Researcher: What is the target?

Modeller: An SRPBCC family protein from Chloroflexota, or possibly one domain of it.

Researcher: The target sequence is: MPVIEIKTEVQLAGVSGKTIADFLLHCTDRDYQNWWPGTHLAWHTKRQSPGDTGNVVFFDEYVGKKRLKFEAVVVRYTPGKEIVWQMKKFVRLPVWLVIRFEDRGEGTVLTHVLKAGFPGVGRLLDRLLSLFFTPQFEKDMDEHARTEFKKLAAILG

The starting design, an 80-residue minibinder, is: SSAARRALIRELLGLIVFLLRLMNGMETGDDDDGFSFDFDDADGSEDAREEKERILREMQSILREFTQMLKAVIAAAAAQ

Co-folded model of the target and the binder:
Amino acid sequence: MPVIEIKTEVQLAGVSGKTIADFLLHCTDRDYQNWWPGTHLAWHTKRQSPGDTGNVVFFDEYVGKKRLKFEAVVVRYTPGKEIVWQMKKFVRLPVWLVIRFEDRGEGTVLTHVLKAGFPGVGRLLDRLLSLFFTPQFEKDMDEHARTEFKKLAAILG
Amino acid sequence: SSAARRALIRELLGLIVFLLRLMNGMETGDDDDGFSFDFDDADGSEDAREEKERILREMQSILREFTQMLKAVIAAAAAQ
Repeated sequence: MPVIEIKTEVQLAGVSGKTIADFLLHCTDRDYQNWWPGTHLAWHTKRQSPGDTGNVVFFDEYVGKKRLKFEAVVVRYTPGKEIVWQMKKFVRLPVWLVIRFEDRGEGTVLTHVLKAGFPGVGRLLDRLLSLFFTPQFEKDMDEHARTEFKKLAAILG
Repeated sequence: SSAARRALIRELLGLIVFLLRLMNGMETGDDDDGFSFDFDDADGSEDAREEKERILREMQSILREFTQMLKAVIAAAAAQ
């Protein structure tokens, strides 16, 4: 069970999970910047793997006042249903971003979950996680996810 | 058991290496790769530098705890 879980759920009209997932998996810096100018700074695949599991992406954005610059590895992809990235900075981190889709009518319910935690004796490192995942960050991440996917649905819809 | 002890030793060694690599990256890495704590968002401000130093001190404290645990497990194995 992860120590940190920041969950956001958004109802999006006029767009399917497959459409959003395809956009995310093939997003370029220009696509990302056009999606949310000034907040989205960079997003591109550094290494492409067949079937998209194993893709390594670079991203750079603001969440609230925090600038997040990371690599992420697609560790699981179920077309139209789920993408899971594991964050990487110098080493693979026990931090995952999960986006799930449940299509309903001509839209989808998108679930965005940021998970973090160390297993076993690594739980001592959870003291470090609390330095990064503050209550203010949780609020900013929730607002960020709602805003960005509403914008994306408007673009893709 | 002997197998459980070996697994714990491997786990502790892995965590020590993980933490050392992370700390080394933070100390020697260029901020162009930064995980954005306040020090990546700041133009060299004292608050950002102090935050980074605090985080590194916490990492050093945890590293000491892992090292102490590893020494204890090894000592227990040697006593058997």

Where does it sit?

Modeller: Its two helices and connecting loop lie against a largely hydrophobic helical stretch of the target, around Val121 to Phe132, and neighbouring lysine-bearing strands and loops. All structures and outcomes here are computational predictions, presumably reasonable but not measured. Each variant is compared with the template, the best design so far.

Researcher: What does Glu11Arg/Ile62Val/Glu65Asp do to the binder?

Modeller: Glu11, in the first helix, hydrogen-bonds to the backbone of target Val121. In the second, Ile62 rests on target Leu124, Leu125, Arg127 and Leu128, and Glu65 pairs with Arg127. The variant is expected to be a weaker binder. It has no reliable placement, so the cause is unclear.

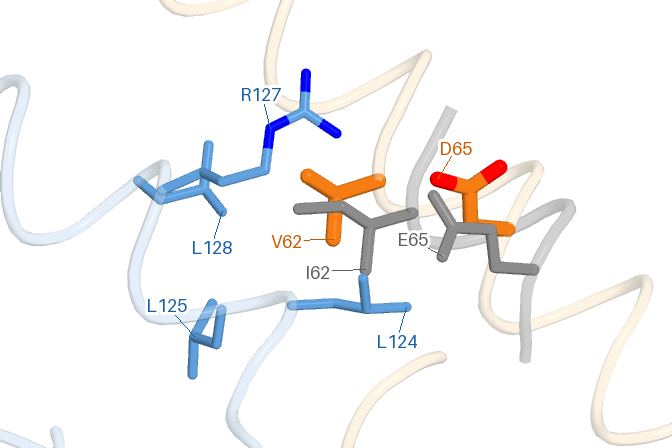
Ile62Val and Glu65Asp near target Leu124, Leu125, Arg127 and Leu128, with old side chains gray, new ones orange and target residues blue. The close-ups each come from a single predicted structure, whose polar contacts are dashed; the description keeps to bonds found in a majority of the models.

Researcher: And Leu19Trp/Phe35Glu/Ile62Tyr?

Modeller: Besides Ile62, this replaces Leu19, on target Leu125, and the loop's Phe35, on target Phe70, Lys89 and Phe132. A much weaker binder is expected, again without a trustworthy pose. Added bulk and a charge among hydrophobic residues are both plausible causes.

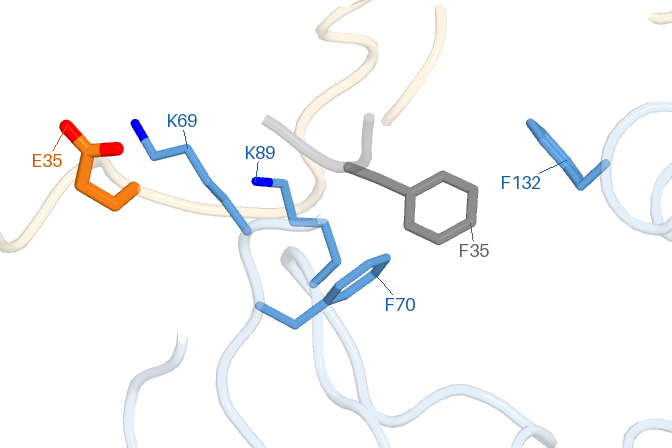
Phe35Glu laid onto the earlier design's pose, with target Lys69, Phe70, Lys89 and Phe132.

Researcher: What about Arg21Gln/Asp31Ser/Phe35Tyr?

Modeller: Arg21 lies on target Val91, Asp31 grazes target Lys69, and Phe35 sits as before. Predicted binding is about unchanged, so the template stays. Tyr35 keeps the same partners, as suits a similar ring; Ser31 makes a backbone hydrogen bond to Lys69, and Gln21 loosens contact.

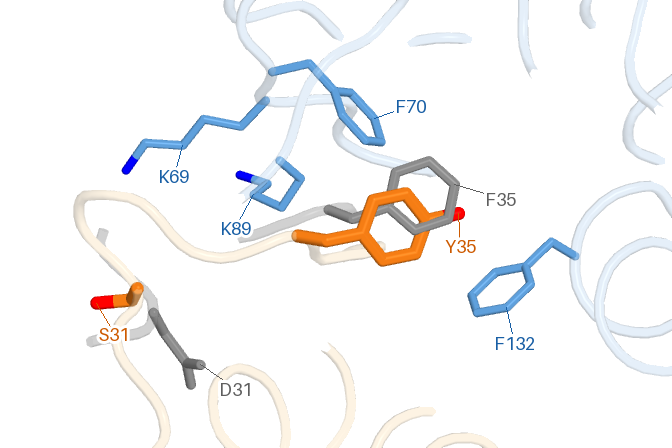
Phe35Tyr and Asp31Ser beside target Lys69, Phe70, Lys89 and Phe132.

Researcher: How does Glu11Ser/Phe18Leu/Phe35His fare?

Modeller: Along with Glu11 and Phe35, it changes Phe18, which covers target Val91, Leu93, Phe118 and Leu125. We expect a comparable binder and keep the template. All three positions lose contact, but the pose shifts and binder Leu22 and Met26 reach target Phe90, perhaps compensating.

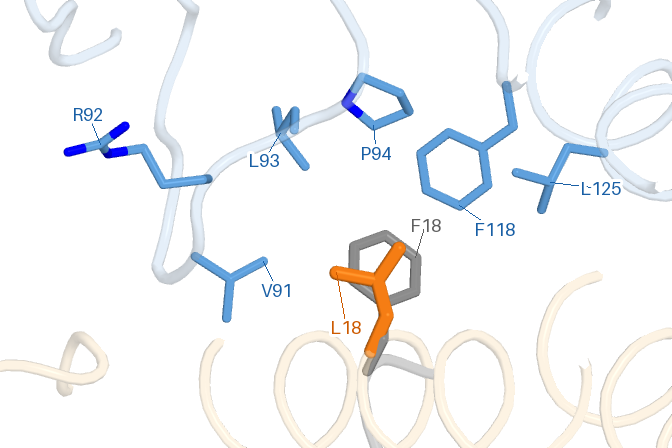
Phe18Leu with target Val91, Leu93, Phe118 and Leu125.

Researcher: And Asp33Trp/Asp38Ser/Phe39Asp, in the loop?

Modeller: Asp33 skims target Lys69 and Lys89, Asp38 pairs with target Lys66, and Phe39 has no stable partner. This is expected to be a stronger binder and becomes the template. Trp33 meets target Lys89 and Phe132, while binder Phe35 gains target Leu68, Phe133 and Phe137. Extra hydrophobic burial probably outweighs the lost salt bridge.

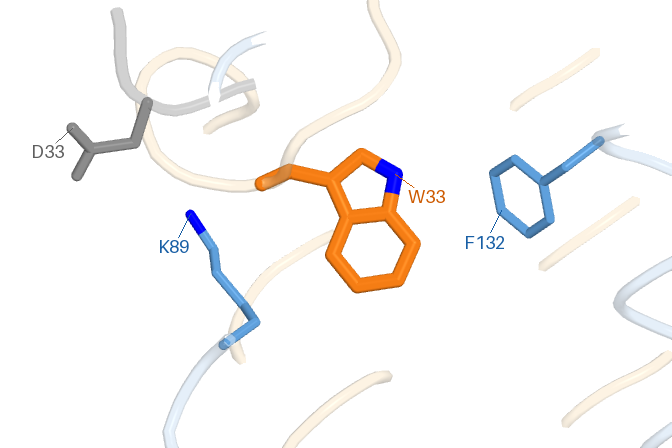
Asp33Trp near target Lys89 and Phe132, with the old binder laid onto the new pose.

Researcher: What follows from Trp33Phe/Phe35Val/Phe66Leu?

Modeller: Trp33 and Phe35 hold those new contacts, and Phe66 lies on target Leu124 and Leu125. Expected binding hardly moves, and the template stands. Each smaller side chain covers less, but a new salt bridge from binder Asp31 to target Lys89 may offset that.

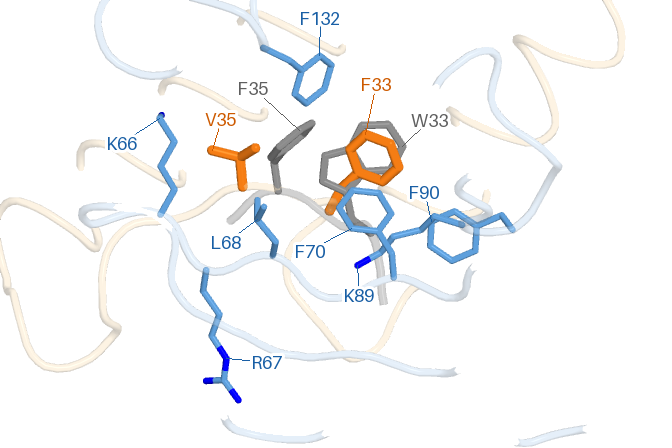
Phe35Val and Trp33Phe near target Lys66, Leu68, Phe70, Lys89 and Phe132.

Researcher: And Met59Phe/Ile62Phe/Glu65Gly?

Modeller: Met59 and Ile62 share target Leu128, and Glu65 pairs with target Arg127. The expectation is a far weaker binder, with no dependable pose. The rings may crowd the facing helices, and glycine may destabilize the binder's own.

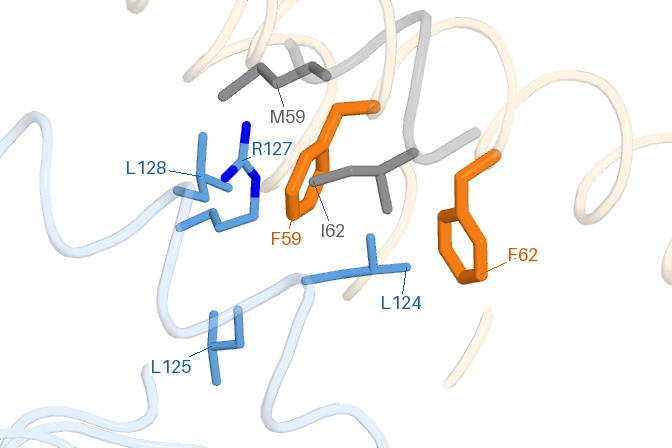
Ile62Phe and Met59Phe with target Leu124, Leu125, Arg127 and Leu128.

Researcher: What about Arg21Tyr/Phe35Trp/Met59Leu?

Modeller: Arg21 now touches target Phe90, Phe35 the cluster around target Phe132, and Met59 target Leu128. This variant is expected to bind more weakly. Tyr21 and Trp35 keep those partners, but Leu59 moves to target Leu131, and binder Glu11 and Leu15 leave target Val121. The displaced first helix may be the cost.

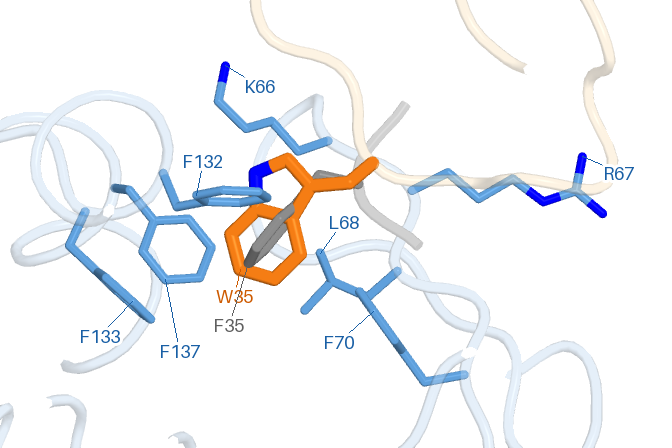
Phe35Trp among target Leu68, Phe70, Phe132, Phe133 and Phe137.

Researcher: And Asp32Tyr/Glu58Phe/Glu65Ala?

Modeller: Asp32 makes a backbone hydrogen bond to target Lys89, and both glutamates pair with target Arg127. Binding is predicted to be similar, leaving the template in place. Phe58 lies on target Arg127 and Leu128, Tyr32 adds target Arg67, and Ala65 loses contact. Those salt bridges seem replaceable.

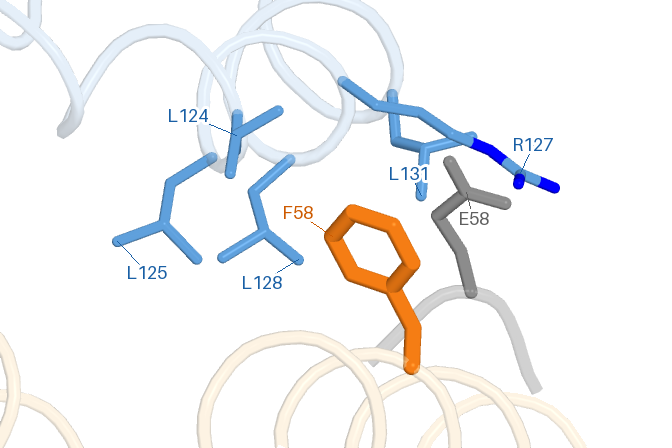
Glu58Phe beside target Arg127, Leu128 and Leu131.

Researcher: How about Leu15Glu/Asp32Leu/Trp33Ser?

Modeller: Leu15 sits on target Val121 and Gly122, Asp32 bonds to target Lys89, and Trp33 covers Lys89 and target Phe132. We expect a weaker binder. The new residues make marginal contact at most, probably because charged or small polar side chains at 15 and 33 cover hydrophobic surface poorly.

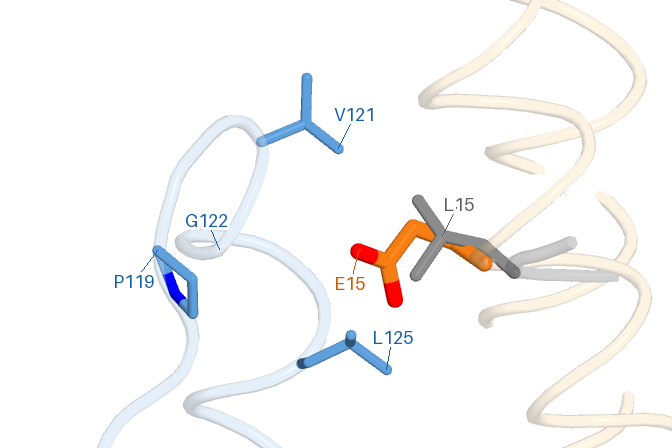
Leu15Glu near target Pro119, Val121, Gly122 and Leu125.

Researcher: And Leu15Tyr/Phe35Ile/Glu51Met?

Modeller: Leu15 and Phe35 sit as before, and Glu51, in the second helix, pairs with target Lys66. A stronger binder is expected, and this becomes the template. Tyr15 adds target Phe118 and Leu125 and hydrogen-bonds to the backbone of target Pro119. Ile35 and Met51 touch less, so the tyrosine is the likeliest contributor, though it is not tested alone.

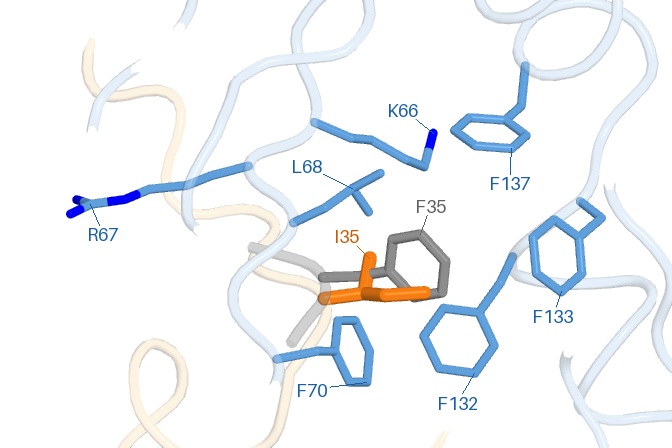
Phe35Ile with target Leu68, Phe70, Phe132, Phe133 and Phe137.

Researcher: What does Gly25Glu/Asp32Pro/Ile55Val do?

Modeller: Gly25 has no lasting contact, Asp32 bonds to target Lys89, and Ile55 brushes target Leu128 and Leu131. The result is expected to be a stronger binder, so it takes over as template. Glu25 reaches target Phe90, Val55 settles on target Leu131 and Phe132, and binder Asp31 inherits the Lys89 bond. Replacing glycine may steady the helix, and proline the loop.

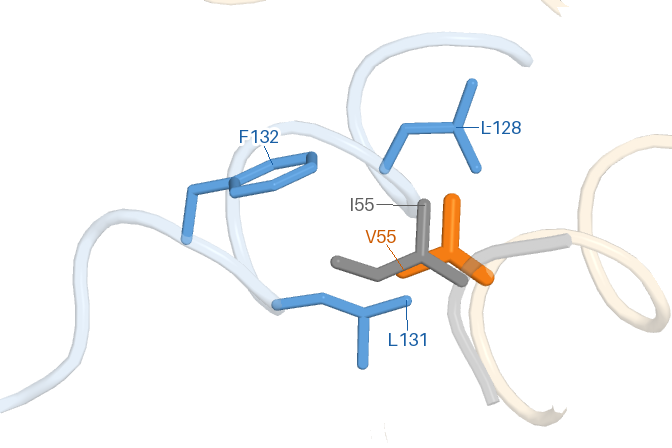
Ile55Val near target Leu128, Leu131 and Phe132.

Researcher: And Glu11Asp/Ile35Glu/Ser61Leu?

Modeller: Glu11 bonds to target Val121, Ile35 lies on target Lys66 and Leu68, and Ser61 hydrogen-bonds to target Arg127. Weaker binding is predicted. All three replacements hardly reach the target, and binder Gly34 loses its backbone pairing with target Lys69. A charge at 35 may unseat the loop.

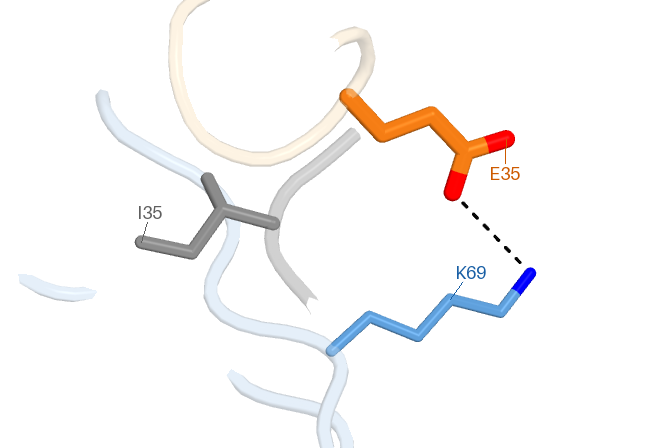
Ile35Glu and target Lys69, with the old binder laid onto the new pose.

Researcher: What about Arg21Lys/Asp39Ala/Phe66Ala?

Modeller: Arg21 touches target Phe90, Asp39 has no regular partner, and Phe66 spans target Val121, Leu124 and Leu125. It is expected to be a weaker binder. Lys21 only skims Phe90, Ala66 only skims Leu124, and binder Met69 leaves Val121. Alanine probably leaves this hydrophobic patch underfilled.

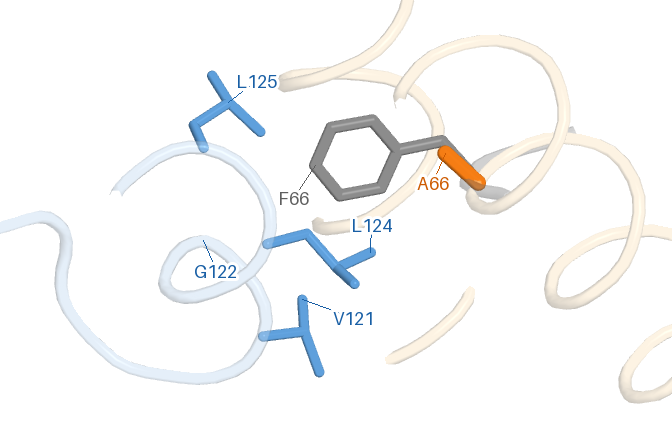
Phe66Ala facing target Val121, Leu124 and Leu125.

Researcher: And Phe18Leu/Trp33Phe/Glu58Leu?

Modeller: Phe18 reaches from target Phe90 to Leu125, and Trp33 now sits among target Leu93, Leu128, Leu129 and Phe132. Glu58 pairs with target Arg127 and touches Leu128 and Leu131. We expect a stronger binder, the new template. Leu18 keeps only Phe90, Phe33 adds target Phe118, and Leu58 retains its neighbours without the charge. The first two appeared separately in neutral variants, so their combination or Leu58's hydrophobic fit may be responsible.

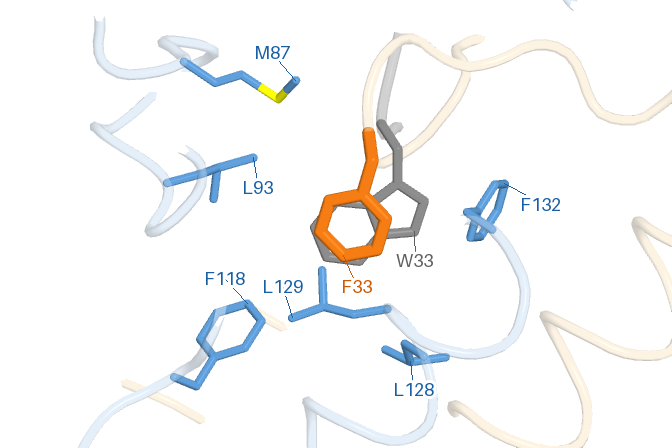
Trp33Phe among target Leu93, Phe118, Leu128, Leu129 and Phe132.

Researcher: How does Leu18Val/Glu25Lys/Asp39Arg fare?

Modeller: Leu18 and Glu25 touch target Phe90; Glu25 now also pairs with target Lys89, and Asp39 with target Lys66. The prediction is a weaker binder. Val18 and Lys25 keep Phe90, and Arg39 meets target Tyr62 and Lys65, but both salt bridges go. Positive charges near these lysines are probably unfavorable.

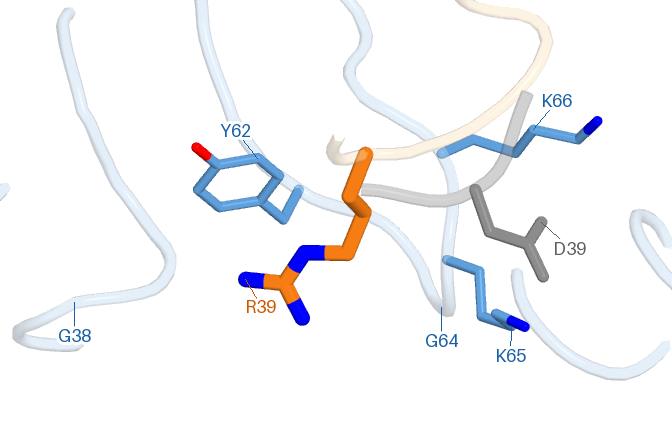
Asp39Arg beside target Tyr62, Lys65 and Lys66.

Researcher: And Glu25Gly/Ser38Pro/Met51Phe?

Modeller: Glu25 sits as before, Ser38 grazes target Lys65 and Lys66, and Met51 now rests on target Leu131 and Phe132. An equivalent binder is expected, so the template remains. Phe51 keeps those partners, while Gly25 and binder Asp39 lose theirs. Losing the salt bridges without reversing the charges seems tolerable, perhaps helped by binder Leu18 reaching target Leu93 and Phe118.

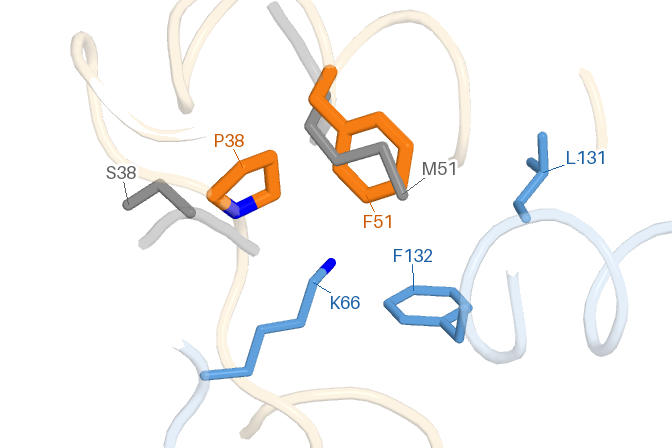
Met51Phe and Ser38Pro with target Lys66, Leu131 and Phe132.

Researcher: What about Leu12Ile/Asp31Pro/Asp43Pro?

Modeller: Leu12 touches target Val121, Asp31 makes its backbone bond to target Lys89, and Asp43 has no settled contact. This is expected to be a stronger binder and becomes the template. Pro31 keeps the bond, Ile12 touches less, and Pro43 stays clear. The contacts do not explain the gain; prolines might stiffen the loop.

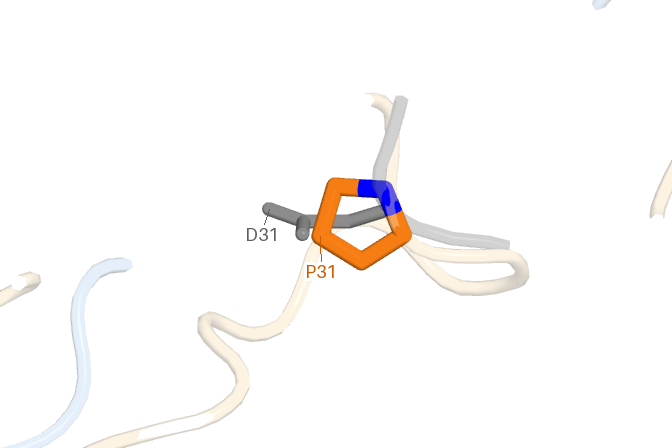
Asp31Pro, with no target residue close enough to be drawn.

Researcher: And Asp30Glu/Gly44Asn/Lys71Ala?

Modeller: Asp30 pairs with target Lys89, while the other two have no consistent contact. Predicted binding stays about level, and the template is kept. None of the replacements engages the target, suggesting this salt bridge is dispensable.

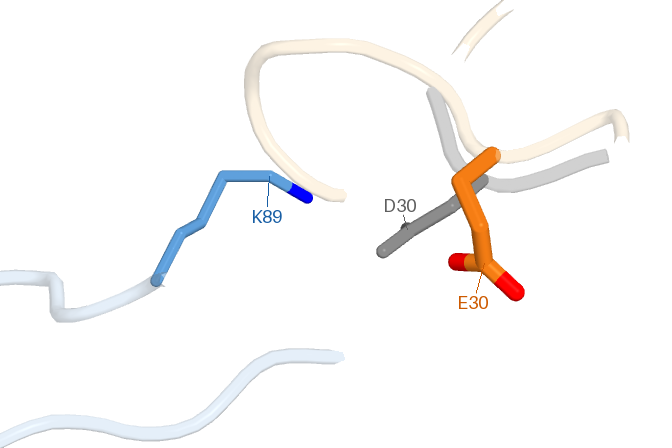
Asp30Glu near target Lys89.

Researcher: Which design comes out best overall?

Modeller: The template completed by Leu12Ile/Asp31Pro/Asp43Pro. It has a confidently modelled interface and is expected to be a much stronger binder than the starting design.

Its sequence is: SSAARRALIREILGYIVLLLRLMNEMETGDPPFGISFSDDDAPGSEDAREMKERVLRLMQSILREFTQMLKAVIAAAAAQ

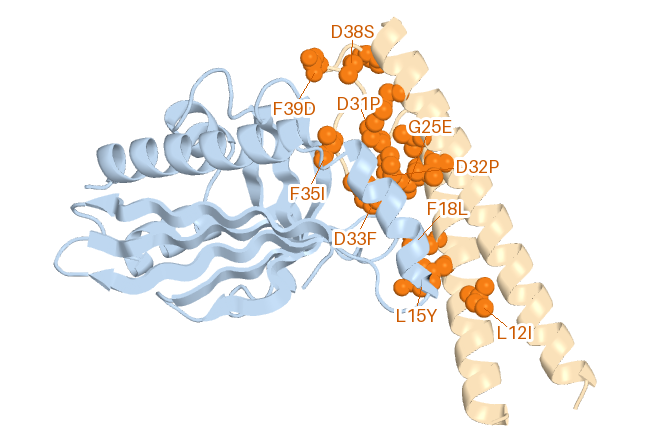
The final complex, with the target pale blue, the binder pale orange and side chains that differ from the start as orange spheres.

Researcher: What does this target want from a binder?

Modeller: The predictions favor hydrophobic coverage of its helical stretch, though substitutions came in groups, so individual preferences are inferences. On the binder, that means tyrosine at 15, reaching target Phe118 and Pro119; Met59 and Ile62 on target Leu128; and a sizeable hydrophobic residue at 66, near target Leu124. Nonpolar residues at 51, 55 and 58 suit target Leu131 and Phe132.

In the loop, they favor an aromatic at 33 and a moderate hydrophobe such as isoleucine at 35, both against target Phe132, along with backbone pairing to the target's strand and possibly prolines. Individual salt bridges appear expendable. They disfavor glutamate at 15 or 35, rings at 62, very small residues at 33 or 66, and positive charges at 25 and 39, facing the target's lysines.